# Minibinder mutations against a DUF4375 protein

The target was a DUF4375 domain-containing protein from Eubacteriales, possibly a single domain of it.

Target sequence: MKVILMNQQEFHMLDDEKLIWIYVELIIRKVRGKAPATKSQIIMQLTNGQRALFLFQVLYGHANNGIPQFFAQISYLADRLDIWSALKSGMKYFNDIEMLSLIEKMETVYAYYEVAQRREDRILLDELEKLYKERIPFTLKRIGSLIRSNPAEFTVSFDLISYEK

Starting binder sequence: RRRRRRRILRKIAEVFARVFEKVGPTQRPKLLFLFFFYYYYYDGDDDDDLDDDTYAAKLEEAALEALQ

Here is the predicted structure of the unmutated complex.
């Protein structure tokens, strides 16, 4: 995994959303264009922190456009591939108990809509969207703080970051 | 290109569903993570010269081998 080259002051001044994306983007660039065997081996050697970042980015990248769209994006796979367990494991890594609880609520509402086929009940979806919008800034801050305090777990070395030398 | 992307994503999902059923509970979280990477970060430049069935077969082989 290539290390990001930036000075320590720039690293600490990045907003949390951009910091998270930079780490995810580096991994994407490393595996882009590789054959499946090589790509899969690289992906399986990621650290627990990197894995949690990718799992978070799946949530963040799809839920920002609304909970109904997020449900639509995962609906094909949710019953076949235990997607909820994976999303929850990401939040367990970051110890974000409130976002973990929210994902559990999303799972419950999702199952209710898939079974009862009451996709037009806006009250439950509006509540989830409100809770998500309220929590996500704190989740971003928690993840950013963890990256800045333990960059090695996310494959950043301050030895390679040029600052005030 | 959009029709090929949608078709390939379905193939990826089918591959991982099959592999998911073949592996035990301790390997399933890693497999699901690998699936997320292929499904949500699929790049159209990957294996442009392969037909869909050949790509799917290589993907299944790679996923099973990566879990060893």
């Amino acid at each position: 995994m290539k290390v990001i080259l930036m000075n320590q002051q720039e690293f600490h001044m990045l907003d949390d959303e951009k910091l998270i994306w930079i780490y995810v983007e580096l991994i994407i660039r490393k595996v882009r264009g590789k054959a499946p065997a090589t790509k899969s081996q690289i992906i399986m050697q990621l650290t627990n922190g990197q894995r949690a970042l990718f799992l978070f980015q799946v949530l963040y990248g799809h839920a920002n456009n609304g909970i109904p769209q997020f449900f639509a994006q995962i609906s094909y796979l949710a019953d076949r591939l235990d997607i909820w367990s994976a999303l929850k494991s990401g939040m367990k890594y970051f110890n974000d108990i409130e976002m973990l609880s929210l994902i559990e609520k999303m799972e419950t509402v999702y199952a209710y809509y898939e079974v009862a086929q009451r996709r037009e009940d806006r009250i439950l979806l509006d509540e989830l969207e409100k809770l998500y919008k309220e929590r996500i800034p704190f989740t971003l801050k928690r993840i950013g703080s963890l990256i800045r305090s333990n960059p090695a777990e996310f494959t950043v070395s301050f030895d390679l970051i040029s600052y005030e030398k | 290109r959009r029709r090929r992307r949608r078709r390939i994503l379905r193939k990826i999902a089918e591959v991982f569903a099959r592999v998911f059923e073949k592996v035990g509970p301790t390997q399933r979280p890693k497999l699901l993570f690998l699936f997320f990477f292929y499904y949500y970060y699929y790049d159209g430049d990957d294996d442009d010269d392969l037909d869909d069935d050949t790509y799917a077969a290589k993907l299944e082989e790679a996923a099973l081998e990566a879990l060893q």

All structures and binding effects described here, however plausible, were predicted rather than measured.

## The outer helices and the end of the central helix

In trial 1, F20L with L59Y scored below the starting binder, which remained the working design. In binder helix 1, Leu20 still met target Leu81, while in helix 3, Tyr59 rested against target Pro36, which leucine had only grazed. Some contacts formed elsewhere, but binder Phe36 left target Val58 and binder Asp46 lost its salt bridge to target Lys39, perhaps outweighing the gains.

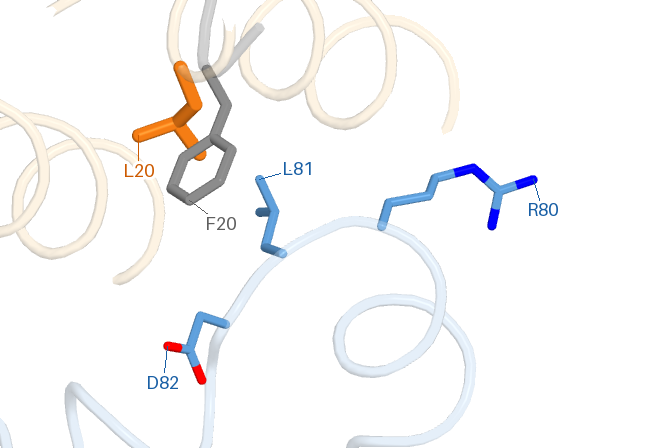
F20L beside target Arg80, Leu81 and Asp82, with the old side chain gray, the new one orange and target residues blue. In every panel, a dashed line is a polar contact in that particular model; the description keeps to bonds found in a majority of the models.

Trial 2 paired Y41E with D46E and was predicted to be deleterious. Glu41, at the end of the binder's central helix 2, kept tyrosine's contacts with target Ile28 and Phe54, but placing a charge against these nonpolar residues was probably costly. In the following binder loop, Glu46 preserved the salt bridge to target Lys39 but lost the hydrogen bond to the backbone of target Gly33.

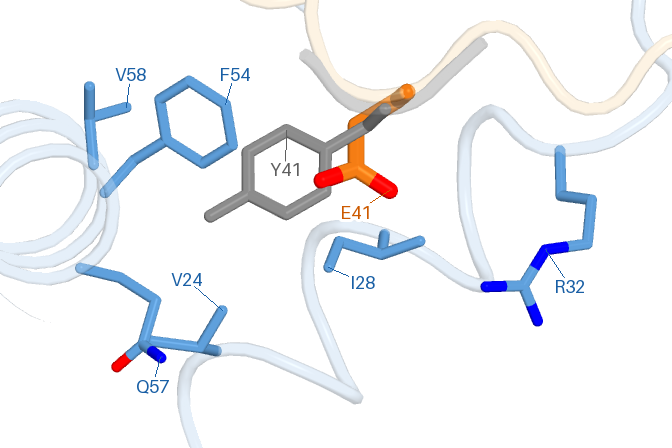
Y41E among target Ile28, Arg32, Phe54 and Val58.

F16Y and A62V, in trial 3, scored below the working design. Binder Tyr16 reached from helix 1 to target Arg80 and Leu81, while binder Phe20 and Phe35 both lost that leucine, suggesting that the tyrosine displaced its neighbors. In helix 3, Val62 touched target Pro36 and Ala37 just as alanine had, so its extra bulk brought no new partner.

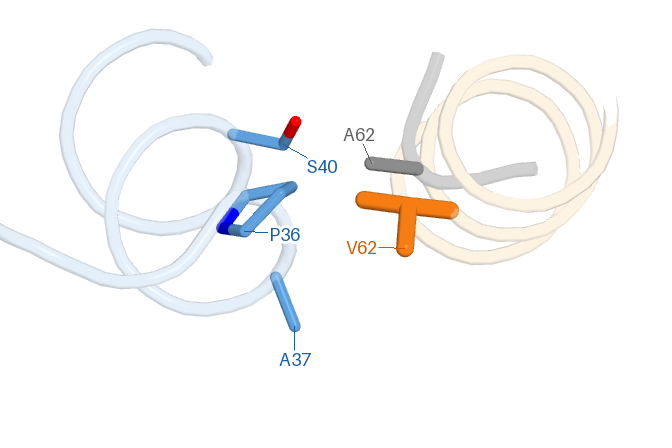
A62V facing target Pro36, Ala37 and Ser40.

## Around target Ser40, Met44 and Leu81

The mutations of trial 4, F35Q and Y38K, were predicted to be strongly deleterious. The binder could not be placed reliably, leaving only the old helix 2 contacts as evidence. Binder Phe35 had covered target Leu77 and Leu81, and binder Tyr38 had lain against target Lys39 while hydrogen bonding to Ser40 and the Pro36 backbone. Losing both rings and bringing a positive charge near a target lysine may each have contributed.

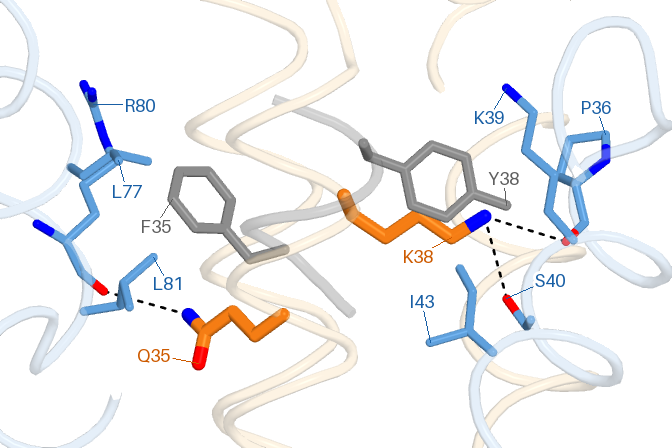
Y38K and F35Q with target Pro36, Lys39, Ser40, Leu77 and Leu81.

Trial 5 introduced K30L and L67F, which together scored below the working design. Leu30, early in binder helix 2, kept target Met44 and added Arg51, while Phe67 in helix 3 turned a glancing contact with that methionine into a steady one. However, binder Leu34 lost target Met44 and binder Ala66 lost target Ser40, so the new packing may have crowded out the old.

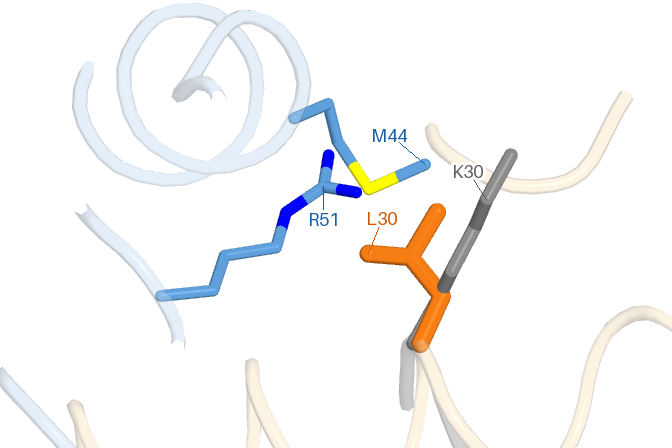
K30L next to target Met44 and Arg51.

For trial 6, L32V with A66H, the prediction was deleterious. Shortening binder residue 32 in helix 2 exchanged target Leu81 for Ile83 while keeping Asp82 and Ala86. In helix 3, His66 retained target Ser40 and added Gln41. Binder Phe37 also slipped off target Ile28, but these modest shifts did not clearly explain the result.

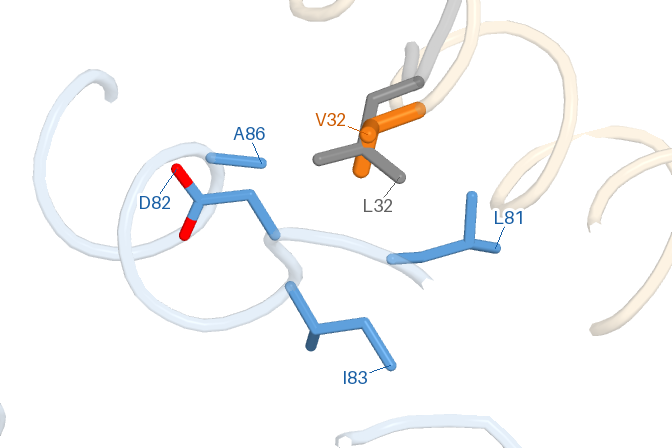
L32V near target Leu81, Asp82, Ile83 and Ala86.

L34F and Y41N scored below the working design in trial 7, and no dependable model of the complex emerged. Binder Leu34 had fitted against target Ser40, Ile43 and Met44, where a rigid ring may have been too large. Asparagine at binder position 41 offered little nonpolar surface to replace tyrosine against target Ile28 and Phe54. Either mutation could have been responsible.

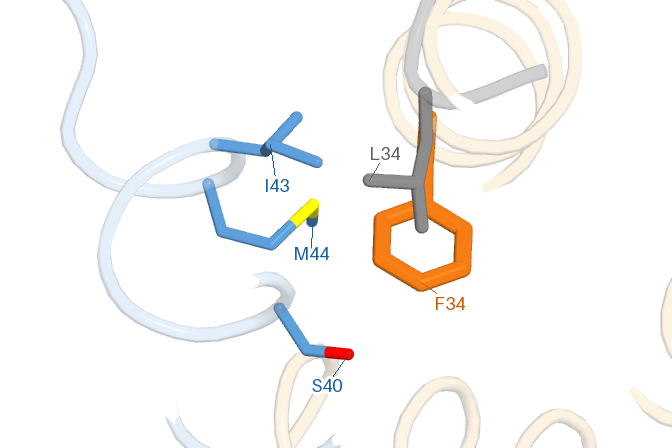
L34F alongside target Ser40, Ile43 and Met44.

## The hydrophobic groove and the Pro36 edge

Trial 8 combined F36V with L59I and was predicted to be neutral, so neither was carried forward. Phe36 in binder helix 2 had spanned target Leu55, Val58, Ile83 and Ala86, whereas valine reached only Ile83. Meanwhile, binder Ile59 settled against target Pro36, and binder Tyr40 gained target Leu77 and a hydrogen bond to the Gln73 backbone. The ring at position 36 appeared dispensable, possibly because other residues compensated.

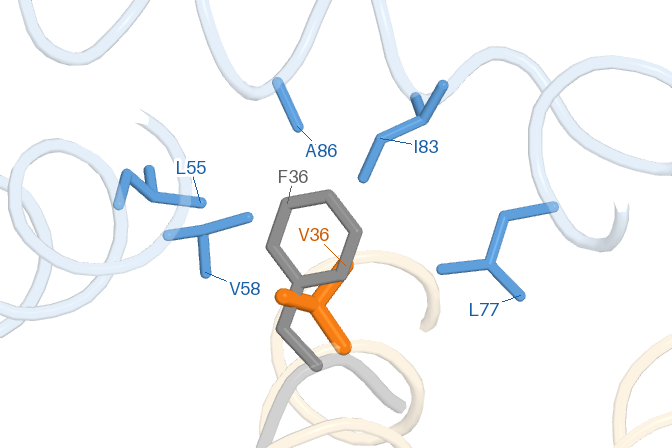
F36V amid target Leu55, Val58, Ile83 and Ala86.

With Y40Q and A62I, trial 9 scored far below the working design. The binding arrangement became uncertain. Tyr40 in binder helix 2 had leaned on target Val58 and His62, offering a broad face that flexible, polar glutamine lacks. Binder Ala62 had sat close to target Pro36 and Ala37, where a branched isoleucine may not have fitted.

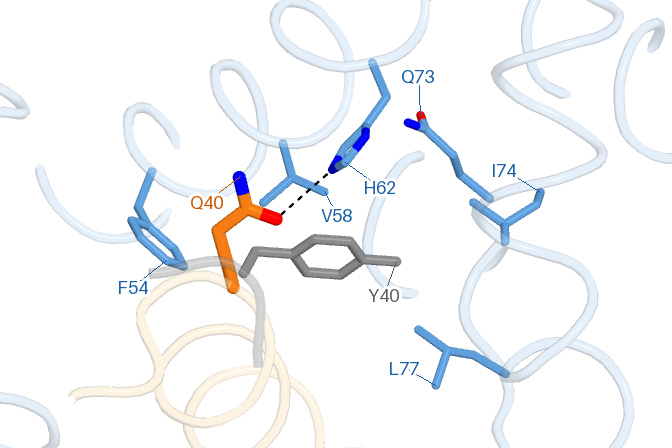
Y40Q surrounded by target Phe54, Val58, His62 and Leu77.

In trial 10, E14S plus Y41F scored about level with the working design and was not kept. Glu14 in binder helix 1 had only brushed target Tyr76, and serine made no lasting contact. Binder Phe41 held target Ile28 and Phe54 and added Gln57 and Val58, although binder Phe37 lost target Ile28. This suggested that position 41 needed its nonpolar surface more than its hydroxyl.

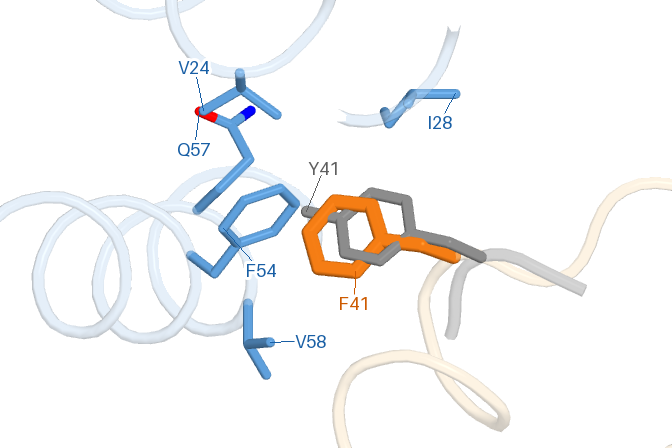
Y41F with target Ile28, Phe54, Gln57 and Val58.

Trial 11, K30I with A62W, was predicted to be deleterious and gave no trustworthy placement of the binder. Binder Lys30 had lain along target Met44, and its replacement, being branched near the backbone, is less suited to a helix. Tryptophan at binder position 62 plausibly needed more room than target Pro36 and Ala37 allowed.

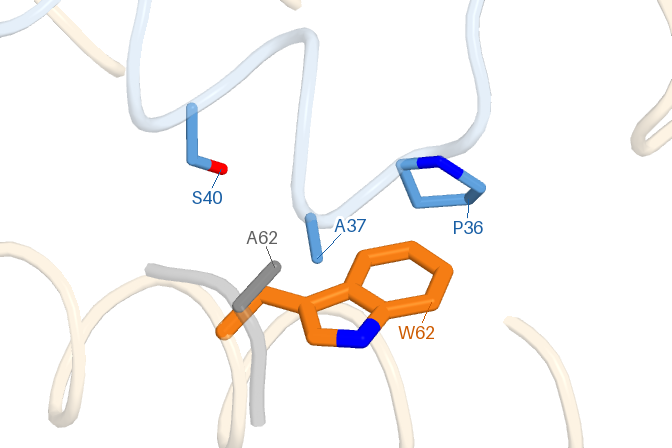
A62W opposite target Pro36, Ala37 and Ser40.

The prediction for trial 12, K30M with F33Q, was neutral, and the working design stayed unchanged. Phe33 in binder helix 2 had contacted target Ile43, Leu46, Arg51, Phe54 and Leu55, of which glutamine kept only Arg51. Gains nearby may have offset this surprising loss: binder Met30 kept target Met44 and added Arg51, binder Phe36 reached target Phe54, and binder Leu67 met target Met44.

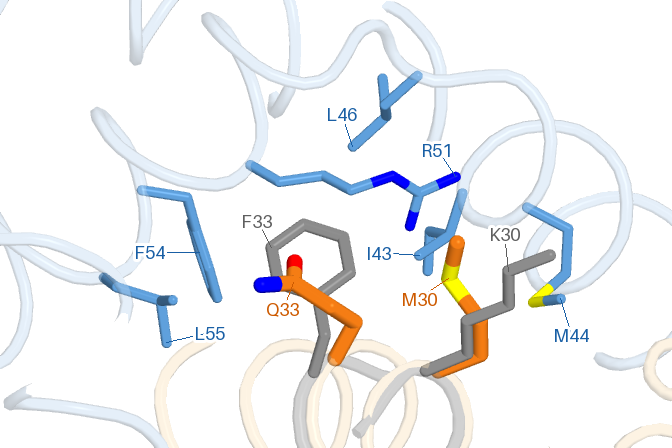
F33Q and K30M near target Ile43, Met44, Leu46, Arg51, Phe54 and Leu55.

E14T and A62L, in trial 13, were predicted to be strongly deleterious. The modelled complex was too uncertain to supply new contacts. Because binder position 14 had hardly engaged the target and had tolerated serine, crowding of binder Leu62 against target Pro36 and Ala37 seemed the likelier cause. Every pair that enlarged Ala62 had scored lower, though none isolated it and the penalty did not simply follow size.

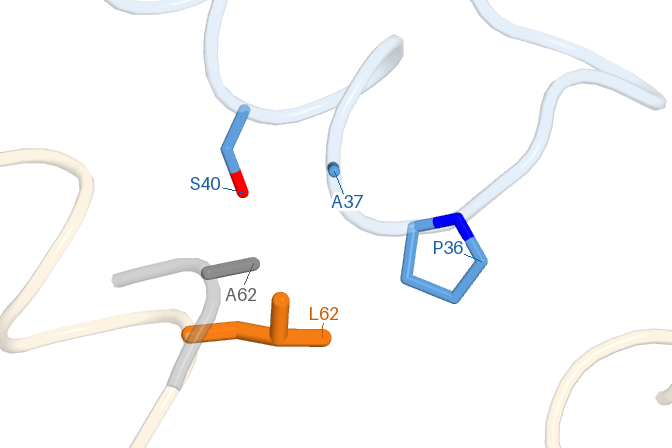
A62L beside target Pro36, Ala37 and Ser40.

## The target walls around Ile28 and Leu77

Trial 14 made F37W and Y39F in helix 2 and scored below the working design. Binder Trp37 kept target Ile28, Val31, Ile43 and Phe54 and added Ile27. Binder Phe39 kept target Leu77 and added Leu81. The contacts did not explain this outcome, which showed that touching more of the target need not improve a prediction.

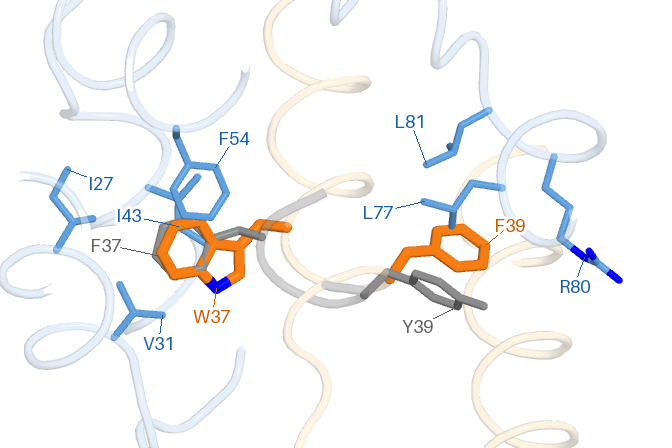
F37W and Y39F with target Ile27, Val31, Ile43, Phe54, Leu77 and Leu81.

In trial 15, L32Y together with Y40A was predicted to be deleterious. Despite its size, binder Tyr32 only skimmed target Leu81 and Asp82 and lost Ala86. Binder Ala40 lost target His62 and scarcely reached Phe54, Val58 or Leu77. Packing had thinned at both sites, and the result agreed with trial 9 in suggesting a need for a large side chain at position 40.

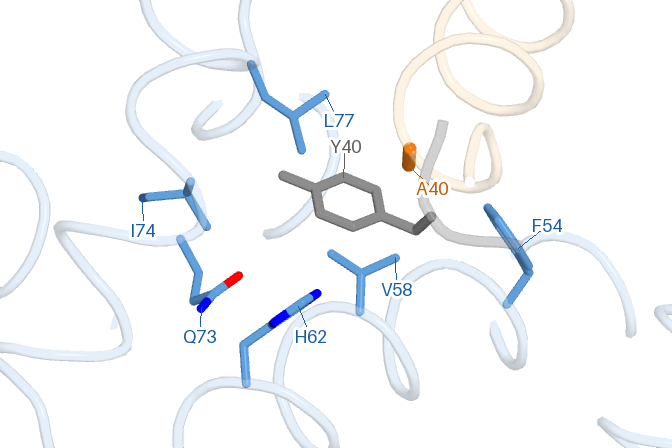
Y40A among target Phe54, Val58, His62 and Leu77.

Trial 16 paired A13V with F36L and scored above the working design. Val13 in binder helix 1 kept alanine's contact with target Tyr76 and extended to Arg80. Binder Leu36 gave up target Leu55, Val58 and Ala86, kept Ile83 and gained Leu81. Around them, binder Phe16 gained target Leu81 and binder Tyr40 gained target Leu77 and Ile83, while binder Phe20 and Phe35 withdrew from this patch. The smaller leucine may have let its neighbors settle better, though its effect could not be separated from the valine's. This variant became the working design.

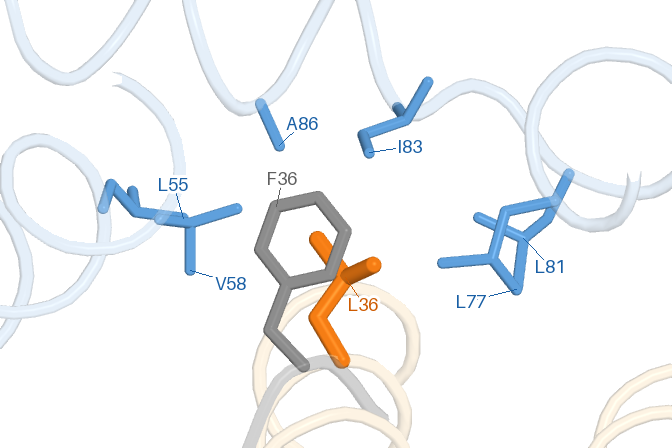
F36L amid target Leu55, Val58, Leu81, Ile83 and Ala86.

Added to that design in trial 17, R10K and Y41L were predicted to be beneficial, and both were kept. Lys10 in binder helix 1 lay against target Tyr76, as arginine had. In this background, binder Tyr41 had touched target Ile28 and Val31 and hydrogen bonded to Arg32. Leucine lost that bond but kept the packing, added target Phe54 and formed a backbone hydrogen bond to target Lys39. In the binder loop, Asp43 regained a salt bridge to target Arg32, and Asp46 its hydrogen bond to target Gly33. A compact nonpolar residue and a better seated loop may have outweighed the packing lost by binder Lys30 and Phe33.

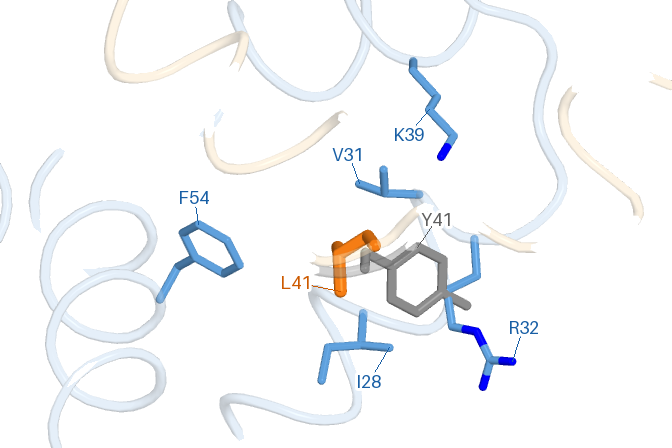
Y41L next to target Ile28, Val31, Arg32, Lys39 and Phe54.

## The whole interface

The best design carried R10K, A13V, F36L and Y41L. It scored far above the starting binder, and its interface was predicted with confidence.

Final binder sequence: RRRRRRRILKKIVEVFARVFEKVGPTQRPKLLFLFLFYYYLYDGDDDDDLDDDTYAAKLEEAALEALQ

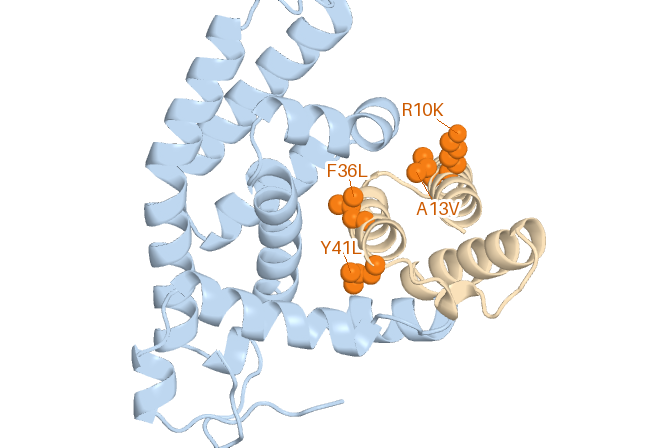
The final complex, with the target pale blue, the binder pale orange and the mutated side chains as orange spheres.

The predictions favored a binder whose central helix laid nonpolar side chains into the target's hydrophobic groove. Binder Leu34 and Phe37 covered the region around target Ile43, binder Leu32 met target Leu81 and Ala86, and binder Tyr40 lay against target Val58, His62 and Leu77. Binder position 41 suited a hydrophobic residue, with leucine in the best design. Leucine at 36 and valine at 13 were favored together, whereas the ring at 33 appeared replaceable when accompanied by Met30.

At the rim, the favored design kept polar links from binder Tyr38 to the backbone of target Pro36, and from binder Asp43 and Asp46 to target Arg32 and Lys39. A small alanine at binder position 62 suited the close approach to target Pro36 and Ala37.

The predictions argued against enlarging binder residues 34, 37 or 62, replacing Leu32 with valine or tyrosine, putting glutamate or asparagine at 41, and removing the ring at 40 or those at 35 and 38 together. Since all mutations came in pairs, these preferences remained inferences, but overall they favored well-fitting side chains over added bulk.